Substitutions in a minibinder against a thioesterase-like protein

The target is the fluoroacetyl-CoA-specific thioesterase-like domain-containing protein from the Terrabacteria group.

Target sequence: MTDIDGIEPGLAGSVAHTVTSDDTAIALGSGDVPVLATPRAVALVEEAACTALIGHLDPDHTTVGVHIELDHLLPTQVGGEVTAAATLEQVDGRKLTFVVSVREDGKEVARGRHRRVVVARERFAG

Starting binder sequence: SKKNRKRARELAKELAGAPLSDYRAIIKKVEKLLKELGPEDEDEREMLKWMLKFMKEMIANADDPNPPLSRVVMFNLPGDTEAYWVILSNF

Every structure and binding effect described here is computed rather than measured.

Mutant 1. If the binder takes A8->V, it is predicted to bind about as strongly as before. Position 8 lies in the first helix, where neither alanine nor the larger valine keeps contact with the target. The starting design remains the incumbent, the best so far and the parent of the next mutant.

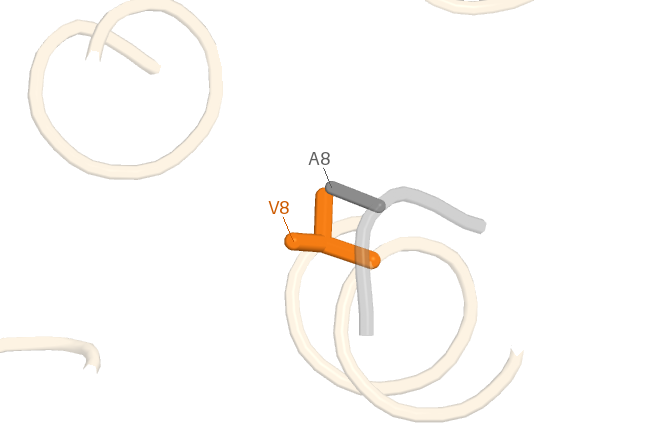
A8->V, with the old side chain gray and the new one orange; target residues, otherwise blue, are too distant to appear. Only one of the repeated predictions is pictured each time, with dashes for its possible hydrogen bonds; the description keeps to bonds found in a majority of the models.

Mutant 2. Built from the incumbent with E46->K, R71->M and P78->L, this mutant is predicted to be a far weaker binder. It cannot be placed reliably on the target. In the incumbent, binder E46 forms a salt bridge with target R115, binder R71 pairs with target E69 and D71, and binder P78 rests against target V66 and V117. Reversing one charge, removing another and altering a loop could each contribute.

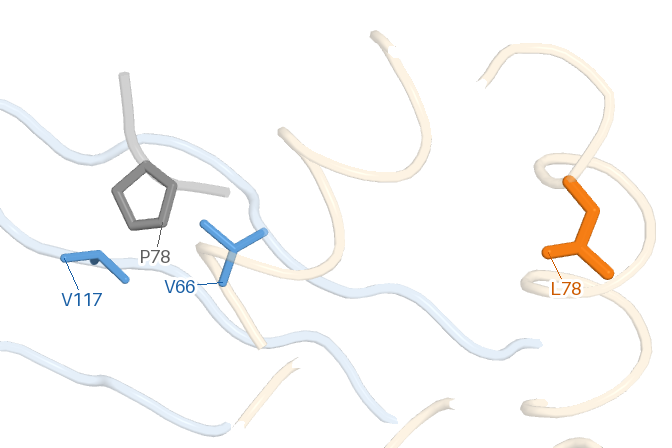
P78->L laid onto the earlier design's pose, with target V66 and V117.

Mutant 3. Scored: P68->H. Predicted verdict: loss. The proline, in the loop before the binder's first strand, sits against target D71, whereas histidine only grazes target L73. The compact ring may fit this spot better.

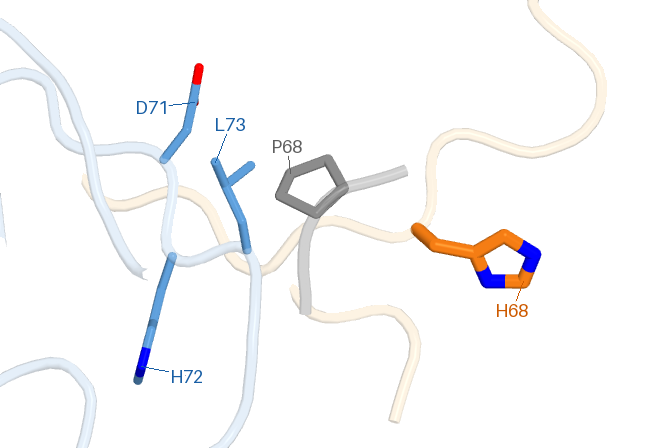
P68->H with target D71, H72 and L73.

Mutant 4. So, W50->D versus the incumbent: the mutant is predicted to bind tighter. Tryptophan in the binder's third helix lies against target H67 and R115. Aspartate keeps the H67 contact and forms a salt bridge with R115. The benefit may come from pairing charges, shedding a bulky ring, or both. This mutant becomes the incumbent.

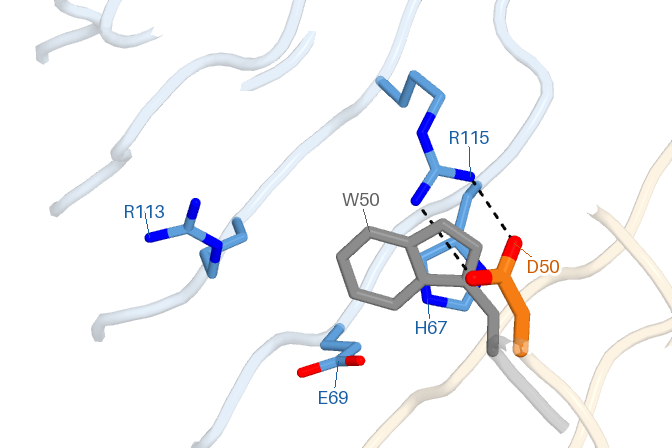
W50->D with target H67, E69, R113 and R115.

Mutant 5. If the incumbent takes P68->A, S70->L and R71->L, it is expected to bind far less strongly. Alanine still meets target D71. On the binder's first strand, L70 keeps the backbone hydrogen bond to target H72 but loses serine's bond to target T38, and L71 gives up the salt bridge to target D71. Binder E46 and K53 also lose their bridges to target R115 and E69. New contacts with target V64 and G65 apparently do not compensate.

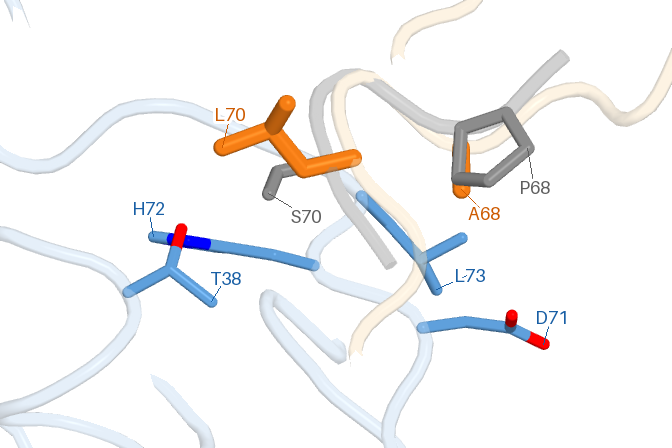
S70->L and P68->A with target T38, D71, H72 and L73.

Mutant 6. The D50->Q mutant, built from the incumbent, is modelled as the weaker binder. Glutamine hydrogen-bonds to target H67 but has no charge to pair with target R115, and binder E46 also fits less closely against that arginine. The new bond seems not to repay these losses.

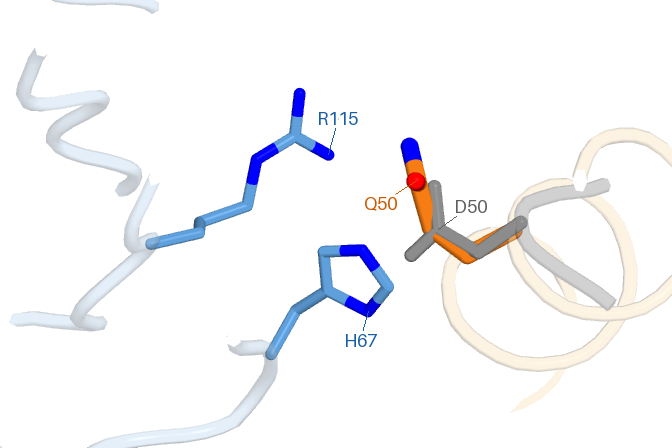
D50->Q with target H67 and R115.

Mutant 7. Scored: P68->S, P78->I and G79->K. Predicted verdict: large loss. No dependable bound arrangement emerges. In the incumbent, binder P68 touches target D71, binder P78 touches target V66 and V117, and binder G79 has no lasting partner. Proline and glycine strongly influence backbone shape, so altered loops are a plausible cause.

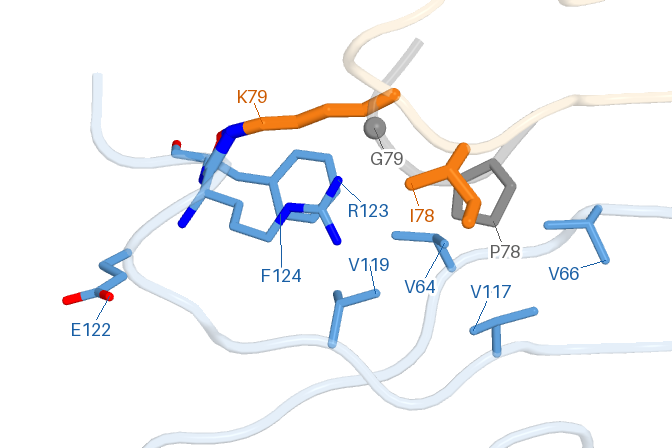
P78->I and G79->K with target V64, V66, V117, V119, E122, R123 and F124.

Mutant 8. So, R71->L, M74->Y and L77->P versus the incumbent: predicted binding is far weaker. The mutant's placement is uncertain, leaving only the old contacts as a guide. Binder R71 pairs with target D71, binder M74 lies along target V66, H67 and I68, and binder L77 skims target V66. The lost charge, a rigid ring on the strand or a constrained loop might each disturb the fit.

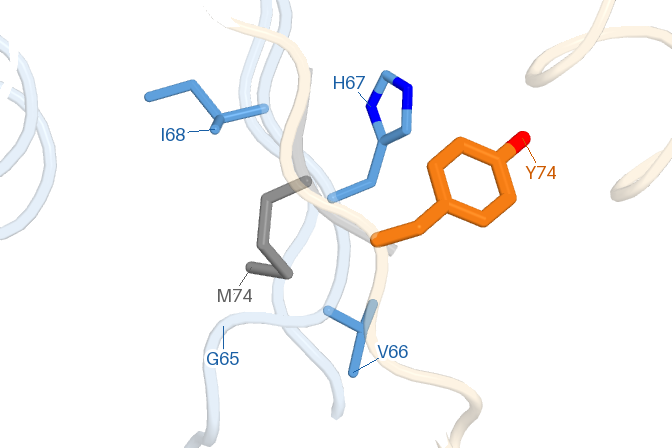
M74->Y with target G65, V66, H67 and I68.

Mutant 9. If the incumbent takes E46->D, V72->M and N76->A, it is predicted to bind more strongly. On the first strand, methionine keeps valine's contacts with target T38 and V42 and also reaches P39, plausibly covering this largely nonpolar patch better. Binder A76 retains the backbone bond to target V66, while the shorter D46 bridges to target K95 but no longer R115. Binder F91 gains contacts with target S30, T38 and H72, and binder L69 leaves target P75. The credit cannot be divided, and all three substitutions carry forward.

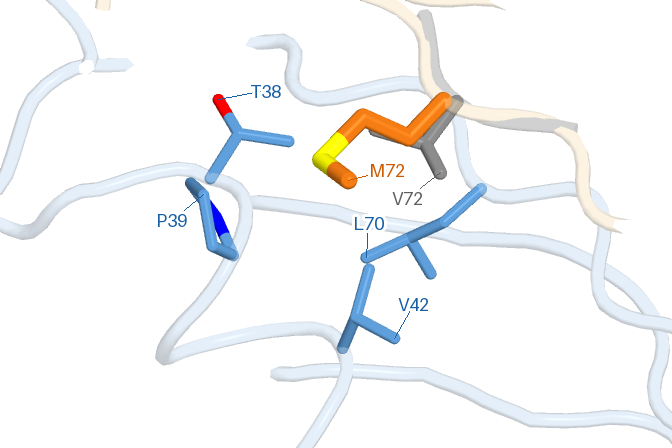
V72->M with target T38, P39, V42 and L70.

Mutant 10. Built from the new incumbent, the F75->I mutant is computed to be the weaker binder. Phenylalanine on the first strand leans on target H67, which isoleucine hardly reaches. The neighbouring binder M74 loses its backbone bond to that histidine, and binder A76 loosens against target V66. A flat ring probably suits the histidine better than a branched chain does.

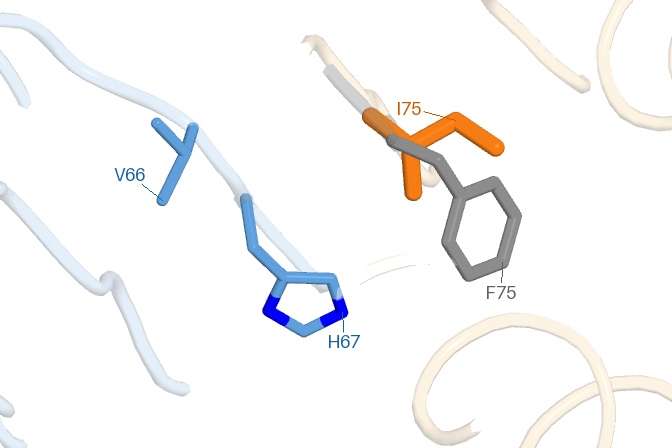
F75->I with target V66 and H67.

Mutant 11. Scored: D50->P. Predicted verdict: loss. Aspartate's contact with target H67 and its salt bridge to target R115 both fade to glancing touches. Proline also lacks the backbone hydrogen that a helix uses for bonding, so it may distort the binder's third helix.

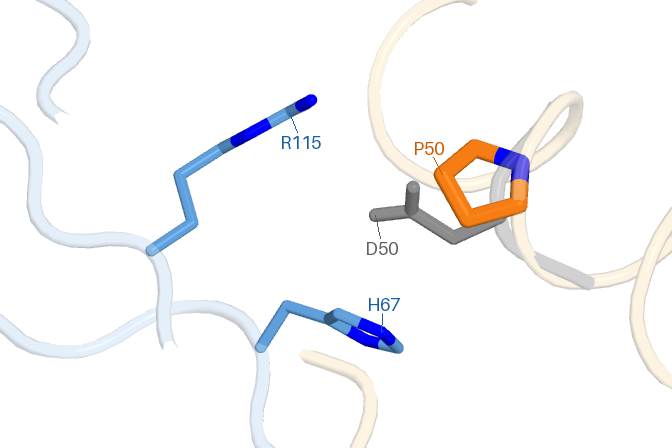
D50->P with target H67 and R115.

Mutant 12. So, I87->H versus the incumbent: the mutant is expected to bind tighter. Isoleucine on the binder's second strand makes no persistent target contact, while histidine settles against target S30 and P39. A polar ring may suit this mixed polar and nonpolar surface, enough to offset binder F91 losing contact with target H72 and P75. The substitution is kept.

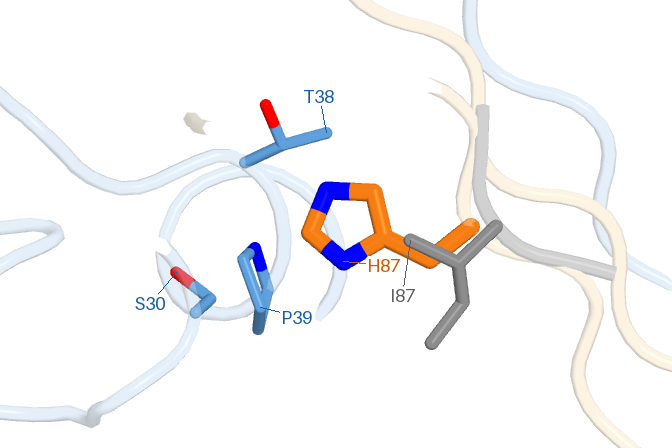
I87->H with target S30, T38 and P39.

Mutant 13. If the incumbent takes K53->Q, its predicted binding stays about the same. Lysine on the third helix forms a salt bridge with target E69, and glutamine finds no regular partner. The bridge appears to add little, perhaps because binder R71 can pair with the same glutamate. The incumbent keeps K53.

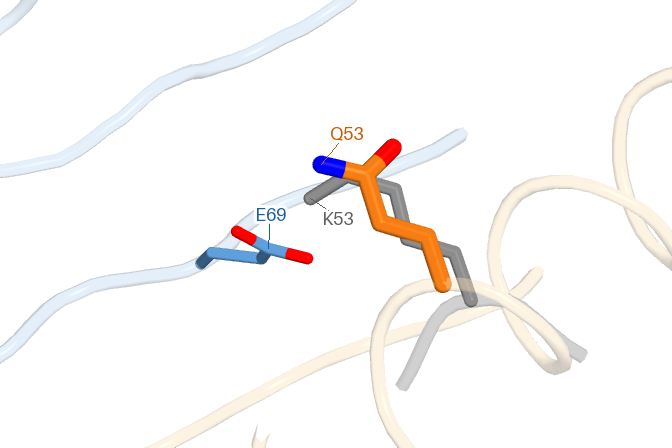
K53->Q with target E69.

Mutant 14. The W85->Y mutant, built from the incumbent, is modelled as neither stronger nor weaker. Tryptophan on the second strand reaches target V42, and the smaller tyrosine does not. Binder F91 regains target P75, which may compensate, or the tryptophan contact may simply matter little. W85 stays.

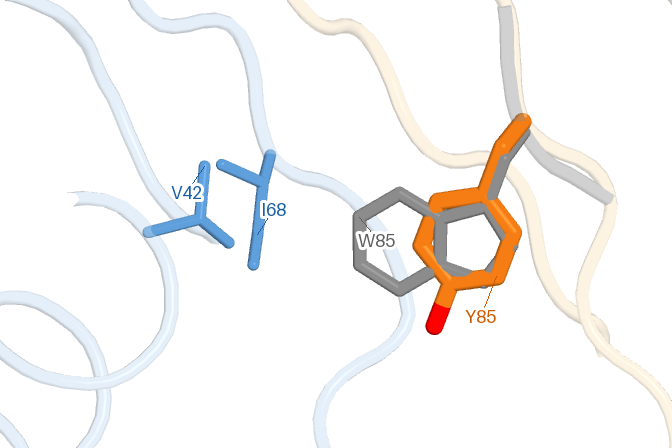
W85->Y with target V42 and I68.

Mutant 15. Scored: L69->G, S70->F and A76->G. Predicted verdict: large loss. Binder position 69 loses its backbone bond to target H72 and its contacts with target L73 and L74. Binder F70 and G76 keep their backbone bonds but no longer nestle against target T38 and V66, although binder S89 picks up T38. The glycines may slacken both ends of the first strand, and phenylalanine may be too bulky here.

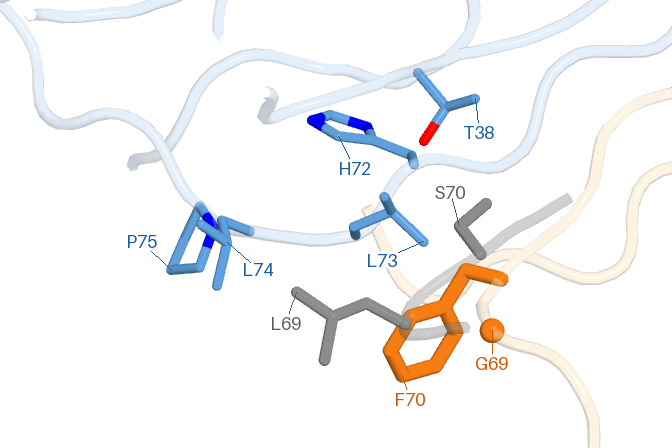
S70->F and L69->G with target T38, H72, L73, L74 and P75.

Mutant 16. So, D50->L versus the incumbent: they are predicted to bind about equally. Leucine lies against target H67 with no salt bridge to target R115, so that bridge is not essential. Nonpolar contact from a medium-sized side chain may stand in for it in a way that tryptophan, glutamine and proline cannot, though the contacts alone do not explain the difference. D50 stays.

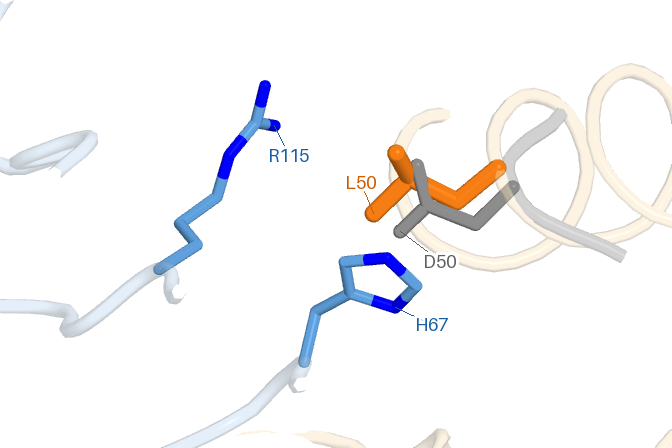
D50->L with target H67 and R115.

Mutant 17. If the incumbent takes S70->D, R71->H and F75->H, it is expected to bind less strongly. Aspartate preserves serine's contacts with target T38 and H72. Binder H71 trades salt bridges with target E69 and D71 for hydrogen bonds to target D71 and the L70 backbone, and binder H75 only brushes target V66 and H67. Lost charge pairing and poorer ring contact are both likely contributors.

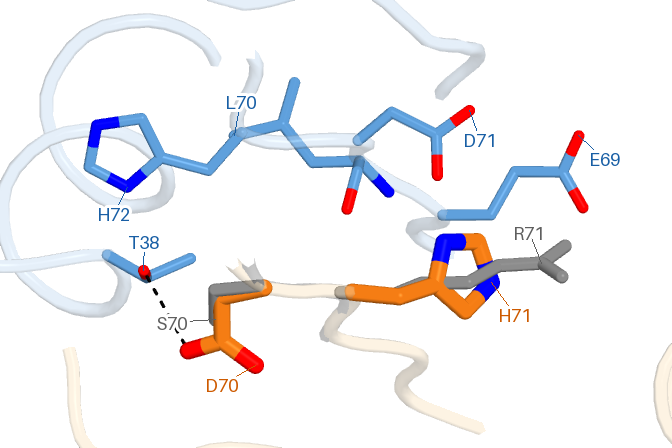
S70->D and R71->H with target T38, E69, L70, D71 and H72.

Mutant 18. Built from the incumbent with S70->A, L77->F and S89->G, this mutant is predicted to be the stronger binder. Alanine drops the hydrogen bond to target T38 but keeps the backbone bond to target H72. Binder loop positions 77 and 89 remain in marginal contact with target V66 and S30, so the direct contacts explain little. Elsewhere, binder N90 gains hydrogen bonds to target D32 and binder F91 returns to target H72, while binder M74 sits less closely against target I68. Glycine may let the tail settle, but no mutant tests it alone. All three substitutions are kept.

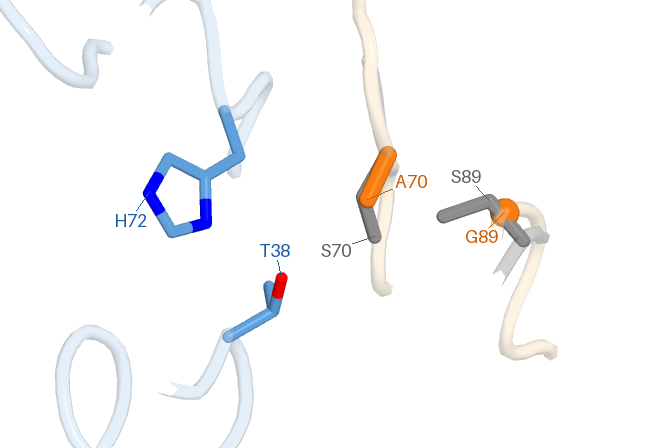
S70->A and S89->G with target T38 and H72.

Mutant 18 is the best design overall and is predicted to bind far more strongly than the start. It carries E46->D, W50->D, S70->A, V72->M, N76->A, L77->F, I87->H and S89->G.

Final binder sequence: SKKNRKRARELAKELAGAPLSDYRAIIKKVEKLLKELGPEDEDERDMLKDMLKFMKEMIANADDPNPPLARMVMFAFPGDTEAYWVHLGNF

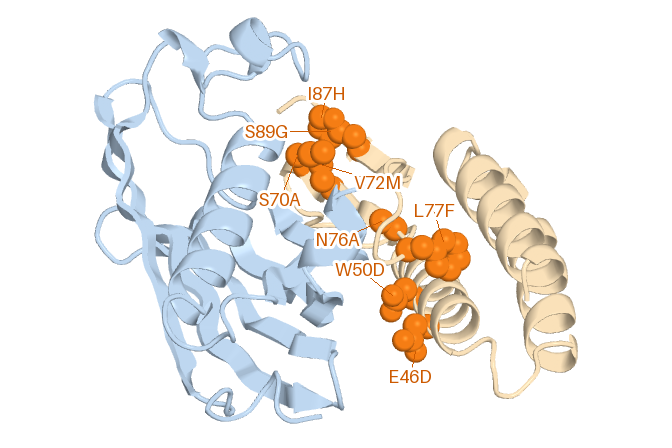
The final complex, with the target pale blue, the binder pale orange and the side chains that differ from the start as orange spheres.

The predictions favor a binder whose first strand, residues 69 to 76, pairs backbone to backbone with target V66, I68, L70 and H72. Along it they favor leucine at 69 beside target L73 and L74, a small residue at 70, arginine at 71 facing target E69 and D71, methionines at 72 and 74, and phenylalanine at 75 against target H67. Alanine suffices at 76. Of these preferences, only that at 75 rests on a lone substitution.

Around the strand, the predictions favor proline at binder position 68, histidine at 87 against target S30 and P39, and a tail that reaches target D32 and H72. On the third helix, acidic residues at 42 and 46 face target K95, and position 50 does best with aspartate or leucine. Binder K53 and W85 appear more forgiving, accepting glutamine and tyrosine respectively.

The predictions disfavor tryptophan, glutamine or proline at binder position 50, histidine at 68 and isoleucine at 75. With less certainty, since the changes come in groups, they also argue against bulk at 70, losing the charge at 71, glycines at the ends of the first strand and replacing the proline at 78.